# Sequence changes at the interface of a minibinder with the GGA2 GAT domain

The starting design was a 64-residue, three-helix minibinder that could not be placed reliably on its target, the GAT domain of human ADP-ribosylation factor-binding protein GGA2. All structures and effects were computed rather than measured, each effect coming from a comparison of predicted interfaces.

Target sequence: DEEKSKLLTRLLKSNHPEDLQAANRLIKNLVKEEQEKSEKVSKRVSAVEEVRSHVKVLQEMLSMYRRPGQAPPDQEALQVVYERCEKLRPTLFRLASDTTDDDDALAEILQANDLLTQGVLLYKQVME

Starting design: SKIMRNLKDIFRGEIEEAGGNLPALRALARILLRVLKEEGDAEEIEAFRQFLRDSLKEVEDALN

Structure prediction before any mutation:
């Protein structure tokens, strides 16, 4: 923010201790805001990639179940992957609720949720 | 310069207060360097950049 940068420069040039204290408080707020933004991005990216990775594995394992003449994958391993996928759903809901002012980020979360739902439905179709 | 001295003091103070929170210290370093770039010459900017690198390395080494 250019206005905050100009204010900070002015405060840092001052001889008054109150202005240096104000500069310190402004800096701490800017660092906190930047860290919160970075943490939100990191959490979103990690969750979306984890969903994509787990759904891809689930779909690949399920495709092997449908091929005649191939040894099917271990049913317990398949169930573990399915259960890990379902554990990611609450994380996506929490991220979506925290994503209010970023339409692109929200769309990415919703796309990940759609992939998760598609994988879960395929699992149920094949295994039940 | 006065700005650079104040910026160094702020960074040293945050190291004492934040301890080993490297992401926060790196964010602070970026902000302080941006402030100095508005007012400092190339020599001051590079000296401050080196100060930040050295200070962050000391924190990293203490954590490892």
């Amino acid at each position: 923010d250019e206005e905050k940068s100009k204010l900070l420069t002015r405060l840092l040039k001052s001889n008054h201790p109150e202005d240096l204290q104000a500069a310190n408080r402004l800096i701490k707020n800017l660092v906190k805001e930047e860290q919160e933004k970075s943490e939100k991005v990191s959490k979103r990216v990690s969750a979306v990639e984890e969903v994509r990775s787990h759904v891809k594995v689930l779909q690949e394992m399920l495709s092997m179940y449908r091929r005649p003449g191939q040894a099917p994958p271990d049913q317990e391993a398949l169930q573990v992957v399915y259960e890990r996928c379902e554990k990611l759903r609450p994380t996506l809901f929490r991220l979506a609720s925290d994503t209010t002012d970023d339409d692109d980020a929200l769309a990415e979360i919703l796309q990940a949720n759609d992939l998760l739902t598609q994988g879960v439905l395929l699992y149920k179709q094949v295994m039940e | 310069s006065k700005i650079m001295r104040n910026l160094k003091d702020i960074f040293r103070g945050e190291i004492e207060e934040a301890g080993g929170n490297l992401p926060a210290l790196r964010a602070l370093a970026r902000i302080l360097l941006r402030v100095l770039k508005e007012e400092g010459d190339a020599e001051e900017i590079e000296a401050f950049r080196q100060f930040l690198r050295d200070s962050l390395k000391e924190v990293e080494d203490a954590l490892n």

Each mutant was made from, and compared with, the best design up to that point, termed the parent sequence. All changes were in the binder.

## 1. Mutant K2Q+F11M+E14A+K37E

Applied to the starting design, K2Q+F11M+E14A+K37E was predicted to be detrimental to binding. Three changes lay in helix 1, and the fourth reversed a charge in helix 2. Neither design had a dependable placement, so contacts could not explain the decline, and the starting design was retained.

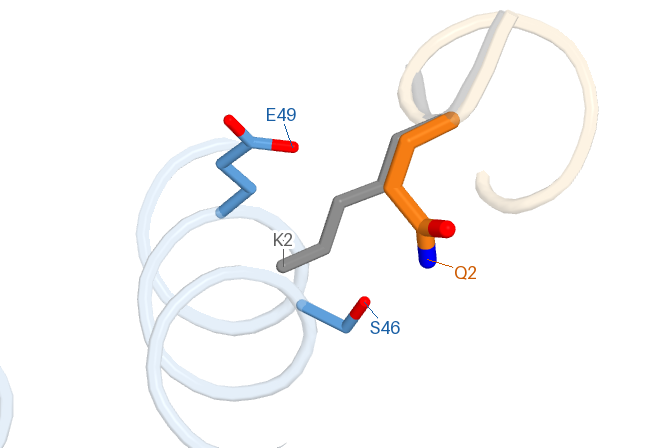
K2Q near target Ser46 and Glu49, with the old binder superposed on the new pose, the old side chain in gray, the new in orange and target residues in blue. The close-ups each come from a single predicted structure, whose polar contacts are dashed; the text counts only contacts that most of the models share.

## 2. Mutant D9I+A27V

D9I+A27V was evaluated for its effect on binding, and the prediction was strongly favorable. The binder now adopted a defined position: Val27 in helix 2 rested against target Val31, Glu34 and Gln35, while Ile9 in helix 1 grazed target Leu20. Added nonpolar surface probably helped seat both helices, although neither change was tested alone. This mutant became the parent sequence.

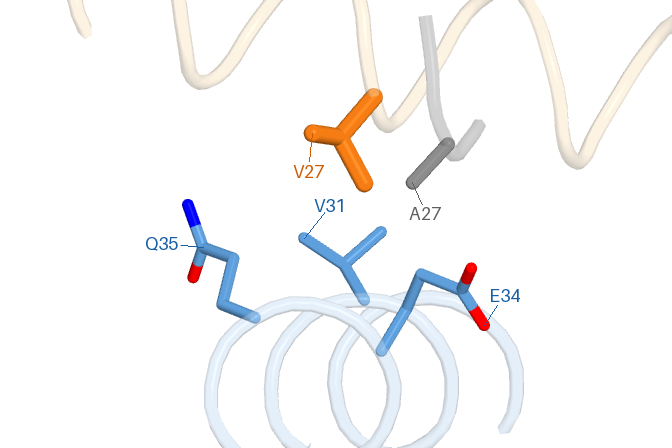
A27V with target Val31, Glu34 and Gln35.

## 3. Mutant K2Q+G13R+L28Q+E38K

The binder with K2Q+G13R+L28Q+E38K was expected to bind slightly more avidly than the parent sequence. In helix 2, Gln28 reached target Ile27 and Val31, where leucine had met only Val31, and Lys38 preserved a hydrogen bond to target Ser5. In helix 1, Arg13 brushed target Asn24, Gln2 lost a hydrogen bond to the target Lys13 backbone, and Asn6 gained one to the target Ser14 backbone. Binder Glu39 lost its salt bridge to target Lys13. No single change could be credited, and all four were carried forward.

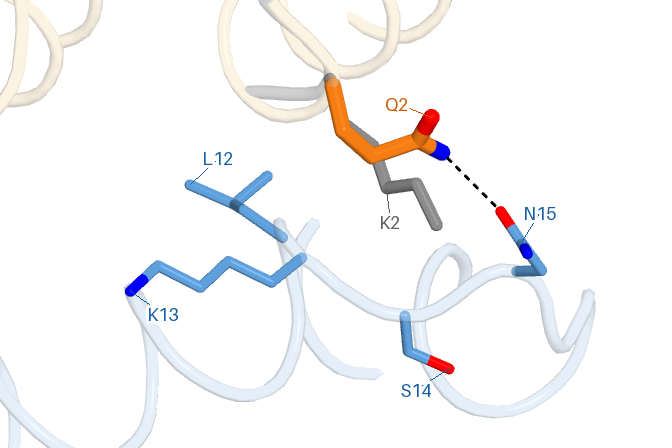
K2Q with target Leu12, Lys13, Ser14 and Asn15.

## 4. Mutant I3V+N21D

I3V+N21D was predicted to be neutral for binding. Val3 in helix 1 covered target Leu12 and Lys13 as isoleucine had, and binder loop position 21 stayed off the interface. Binder Glu39 recovered its salt bridge to target Lys13 without evident benefit, and the parent sequence was kept.

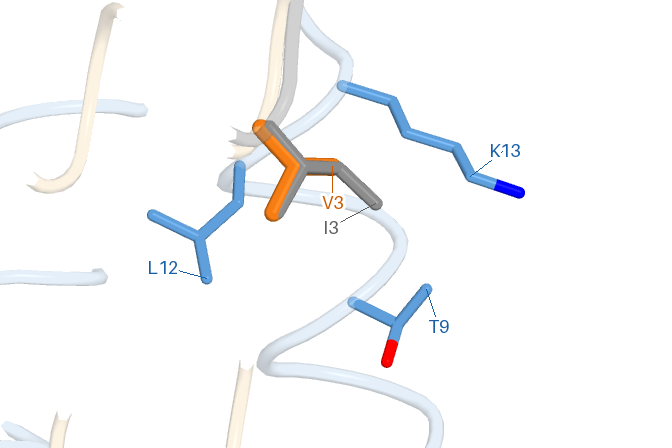
I3V with target Thr9, Leu12 and Lys13.

## 5. Mutant Q2Y+I3D+L7M+L32I

For Q2Y+I3D+L7M+L32I, the computed effect on binding was strongly unfavorable. The binder no longer had a credible placement. Its Ile3 and Leu7 had both lain against target Leu12, so the cost of burying a charged aspartate there was a plausible cause, though the other changes could have contributed.

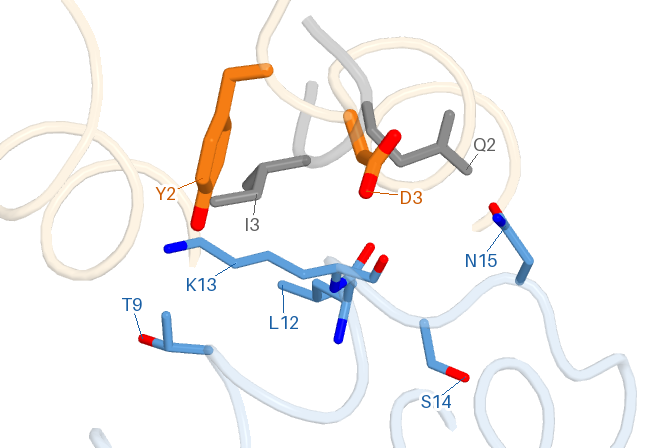
Q2Y+I3D with target Thr9 and Leu12 through Asn15.

## 6. Mutant I3V+V27P

With I3V+V27P, the binder was expected to bind about as avidly as the parent sequence, which was retained. Val3 preserved the contacts of isoleucine, while Pro27 kept target Gln35 but lost Val31 and Glu34. New salt bridges, from binder Arg34 to target Glu34 and binder Glu39 to target Lys13, may have offset the reduced packing.

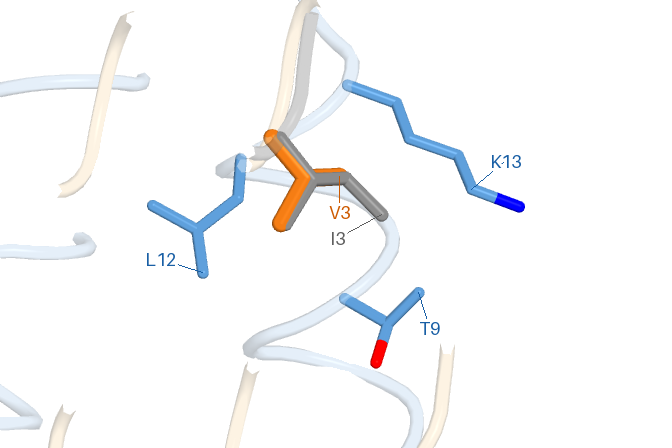
I3V beside target Thr9, Leu12 and Lys13.

## 7. Mutant I3V+N21D+L32S

Applied to the parent sequence, I3V+N21D+L32S was predicted to be beneficial for binding. Since I3V+N21D had been neutral, the gain was attributable to L32S in this background. Leu32 in helix 2 had touched target Ile27, whereas serine made no lasting contact. Binder Ile10 gained target Ala23, binder Ile9 left target Leu20, and the Glu39 salt bridge returned as in mutant 4. The smaller side chain may have let the helices settle differently against the target. All three changes were carried forward.

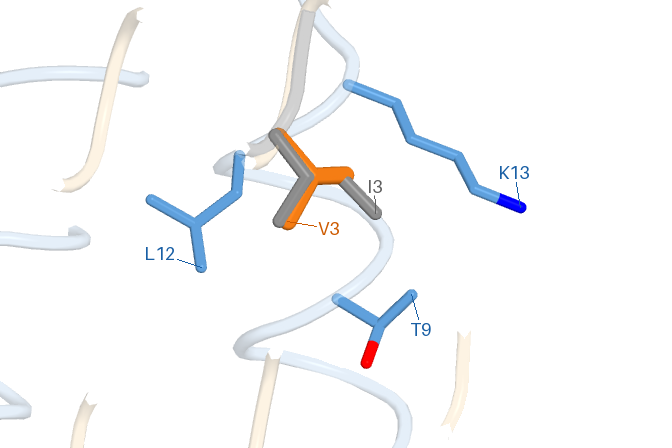
I3V alongside target Thr9, Leu12 and Lys13.

## 8. Mutant A24V+I31Y

A24V+I31Y was evaluated, and the prediction for binding was unfavorable. In helix 2, Val24 remained peripheral, and Tyr31 met target Leu30 and Val31 as isoleucine had. Binder Val27 shifted from target Glu34 to Gln35. The contacts gave no clear explanation, although a bulky phenol may fit this aliphatic patch less well.

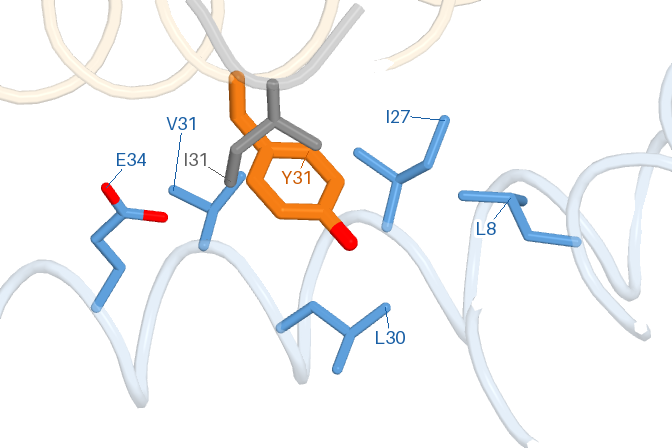
I31Y with target Leu8, Ile27, Leu30, Val31 and Glu34.

## 9. Mutant V3I+E14A

The V3I+E14A mutant was modelled as binding about as avidly as the parent sequence and was not adopted. Binder position 3 kept its partners, while Ala14 in helix 1 gave up the salt bridge from glutamate to target Lys28. That pair appeared dispensable, perhaps because binder Glu17 also paired with this lysine.

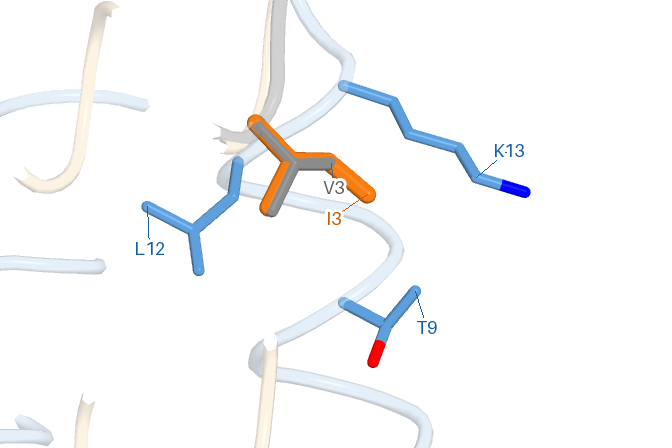
V3I with target Thr9, Leu12 and Lys13.

## 10. Mutant I10L+Q28I+E39L

I10L+Q28I+E39L was predicted to be detrimental to binding. Ile10 in helix 1 had spanned target Leu20, Ala23, Asn24 and Ile27, and leucine, which branches farther from the backbone, missed Ile27. Binder Ile28 kept the partners of glutamine, but Leu39 could not form the salt bridge to target Lys13. Binder Ile31 also lost target Val31. Any of these losses might have mattered.

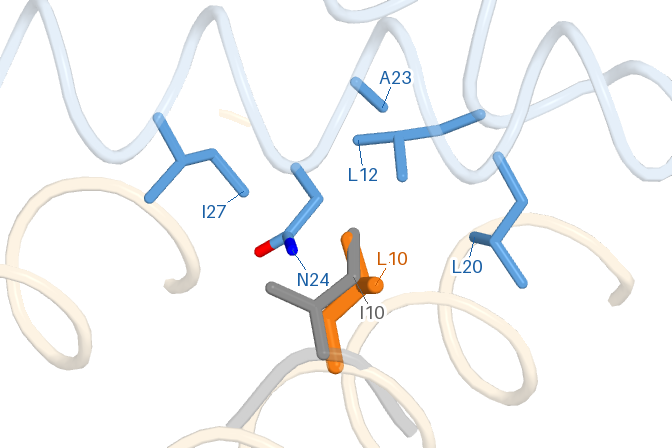
I10L with target Leu12, Leu20, Ala23, Asn24 and Ile27.

## 11. Mutant Q2K+V3I+K38S

The computed effect of Q2K+V3I+K38S on binding was neutral. Binder Lys2 added hydrogen bonds to target Asn15 and the Lys13 backbone, and Ile3 matched valine. Binder Ser38 lost the bond to target Ser5, and Asn6 its bond to target Ser14. These polar exchanges may have cancelled, and the parent sequence stood.

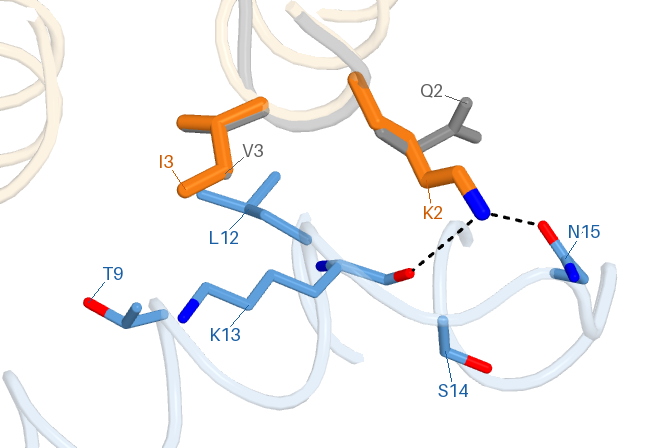
Q2K+V3I with target Thr9 and Leu12 through Asn15.

## 12. Mutant Q2I+E14G

The binder carrying Q2I+E14G was expected to bind about as avidly as the parent sequence and was set aside. Its Ile2 lay against target Lys13, like glutamine, and also reached Asn15, suggesting that this position need not be polar. Gly14 removed a salt bridge to target Lys28, again without a net penalty.

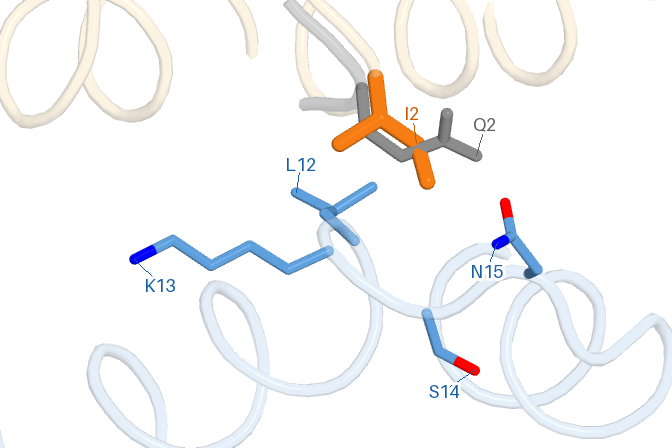
Q2I with target Leu12, Lys13, Ser14 and Asn15.

## 13. Mutant R30H+E39Q

Applied to helix 2, R30H+E39Q was predicted to be neutral for binding. Binder His30 lost the salt bridge to target Glu34, and Gln39 lost that to target Lys13, keeping only glancing contacts. Exposed ion pairs often contribute little because water competes for both partners, which could explain this tolerance. Neither change was kept.

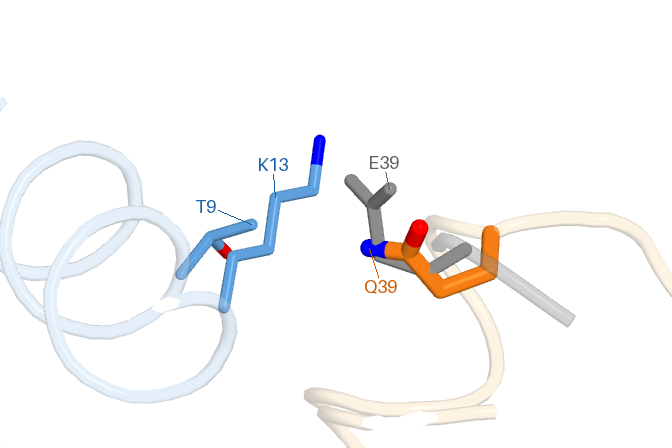
E39Q with target Thr9 and Lys13.

## 14. Mutant V3L+I10S+E39M

V3L+I10S+E39M was evaluated for binding, and the prediction was strongly unfavorable. No trustworthy placement remained. Serine at binder position 10 removed a hydrocarbon side chain that had stretched from target Leu20 to Ile27. This was the likeliest cause, although it was not separated from the two changes beside target Lys13.

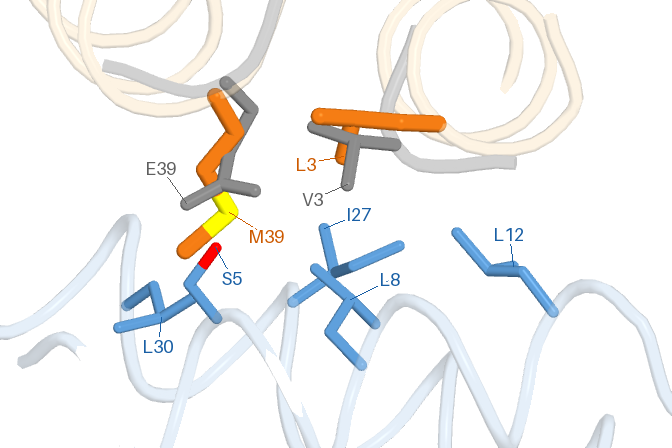
V3L+E39M with target Ser5, Leu8, Leu12, Ile27 and Leu30, the old binder being superposed on the new pose.

## 15. Mutant A24K+V27P+Q28A

With A24K+V27P+Q28A, the binder was expected to bind less avidly than the parent sequence. Its Lys24 stayed marginal, Pro27 lost target Glu34, and Ala28 lost target Ile27 and only skimmed Val31. Proline had been tolerated in an earlier background, so thinning the packing at both neighbouring positions may have been responsible.

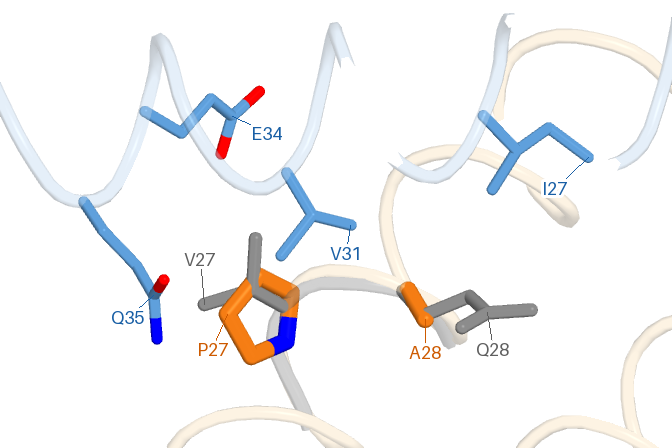
V27P+Q28A with target Ile27, Val31, Glu34 and Gln35.

## 16. Mutant V3I+E14G+A24P+E58A

V3I+E14G+A24P+E58A was predicted to be neutral for binding and was not carried forward. Binder Ile3 and Gly14 behaved as before. Pro24 leaned on target Gln35 from near the start of helix 2, where proline is usually easier to accommodate. Position 58 in helix 3 made no persistent target contact with either side chain.

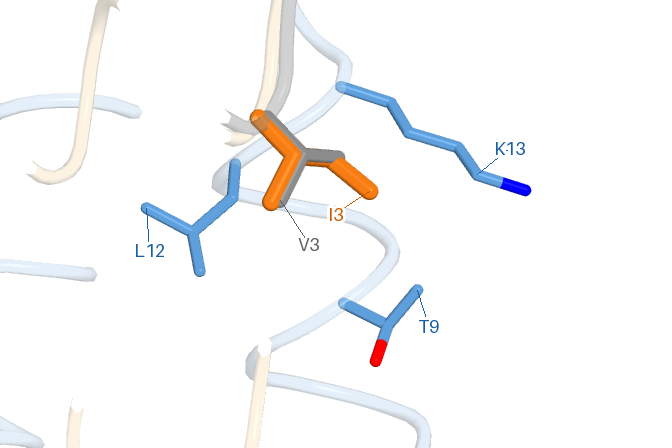
V3I beside target Thr9, Leu12 and Lys13.

## 17. Mutant V3L+Q28Y

For V3L+Q28Y, the computed effect on binding was neutral. Binder Tyr28 retained target Ile27 and Val31, reached Lys28 and formed a hydrogen bond to Asn24. However, binder Ile10 lost target Ala23 and Ile27, and Leu3 kept only target Leu12. The ring seemed to gain contacts at the expense of Ile10, and the parent sequence remained.

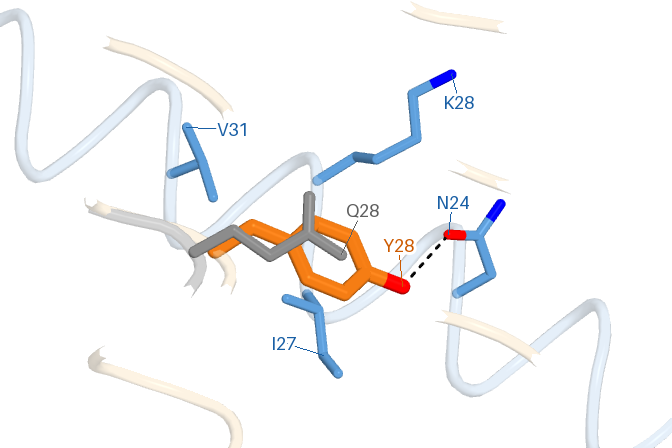
Q28Y with target Asn24, Ile27, Lys28 and Val31.

## 18. Mutant P23N+V27W+I31R+V35F

The P23N+V27W+I31R+V35F mutant was expected to bind less avidly than the parent sequence. Along helix 2, Asn23 stayed peripheral, Trp27 left target Val31 for Gln35 and Ser38, and Arg31 traded target Leu30 for a salt bridge to Glu34. Binder Phe35 extended from target Leu8 to Thr9 and Leu12. These additions apparently did not compensate for the lost aliphatic packing.

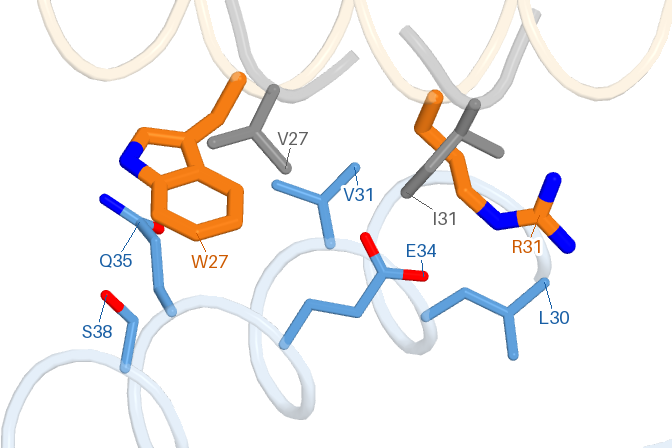
V27W+I31R with target Leu30, Val31, Glu34, Gln35 and Ser38.

## The resulting design and the preferences of the target

Mutant 7 was the best design overall, differing from the start by K2Q+I3V+D9I+G13R+N21D+A27V+L28Q+L32S+E38K. It was predicted to bind far better than the starting design, with moderate confidence in its interface.

Final sequence: SQVMRNLKIIFRREIEEAGGDLPALRVQARISLRVLKKEGDAEEIEAFRQFLRDSLKEVEDALN

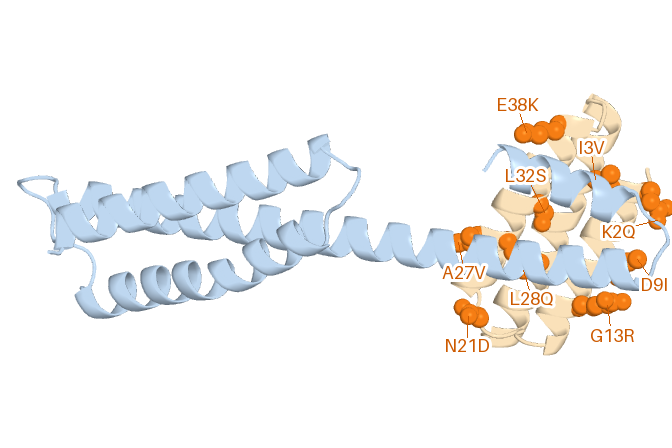
The final complex, with the target in pale blue, the binder in pale orange and side chains differing from the start as orange spheres.

The predictions favored compact aliphatic side chains at the centre of the interface. In binder helix 1, Val3 and Leu7 covered target Leu12, and Ile10 spanned target Leu20, Ala23, Asn24 and Ile27. In helix 2, Val27 and Ile31 shared target Val31, Ile31 also met target Leu30, and Val35 met target Leu8. Binder Asn6 added hydrogen bonds to the target backbone at Leu12 and Ser14. Binder position 3 accepted valine, isoleucine or leucine, position 28 suited glutamine or tyrosine reaching target Ile27 and Val31, and position 32 fared better with a small serine than with leucine.

The polar rim was more permissive: binder position 2 tolerated several side chains, and salt bridges from positions 14, 30 and 39 were lost in neutral mutants. The predictions disfavored designs with aspartate at binder position 3, serine or leucine at 10, alanine or isoleucine at 28, tryptophan at 27, or tyrosine or arginine at 31, although each was tested only alongside other changes. Overall, they favored preserving close nonpolar packing over adding bulk or charge pairs.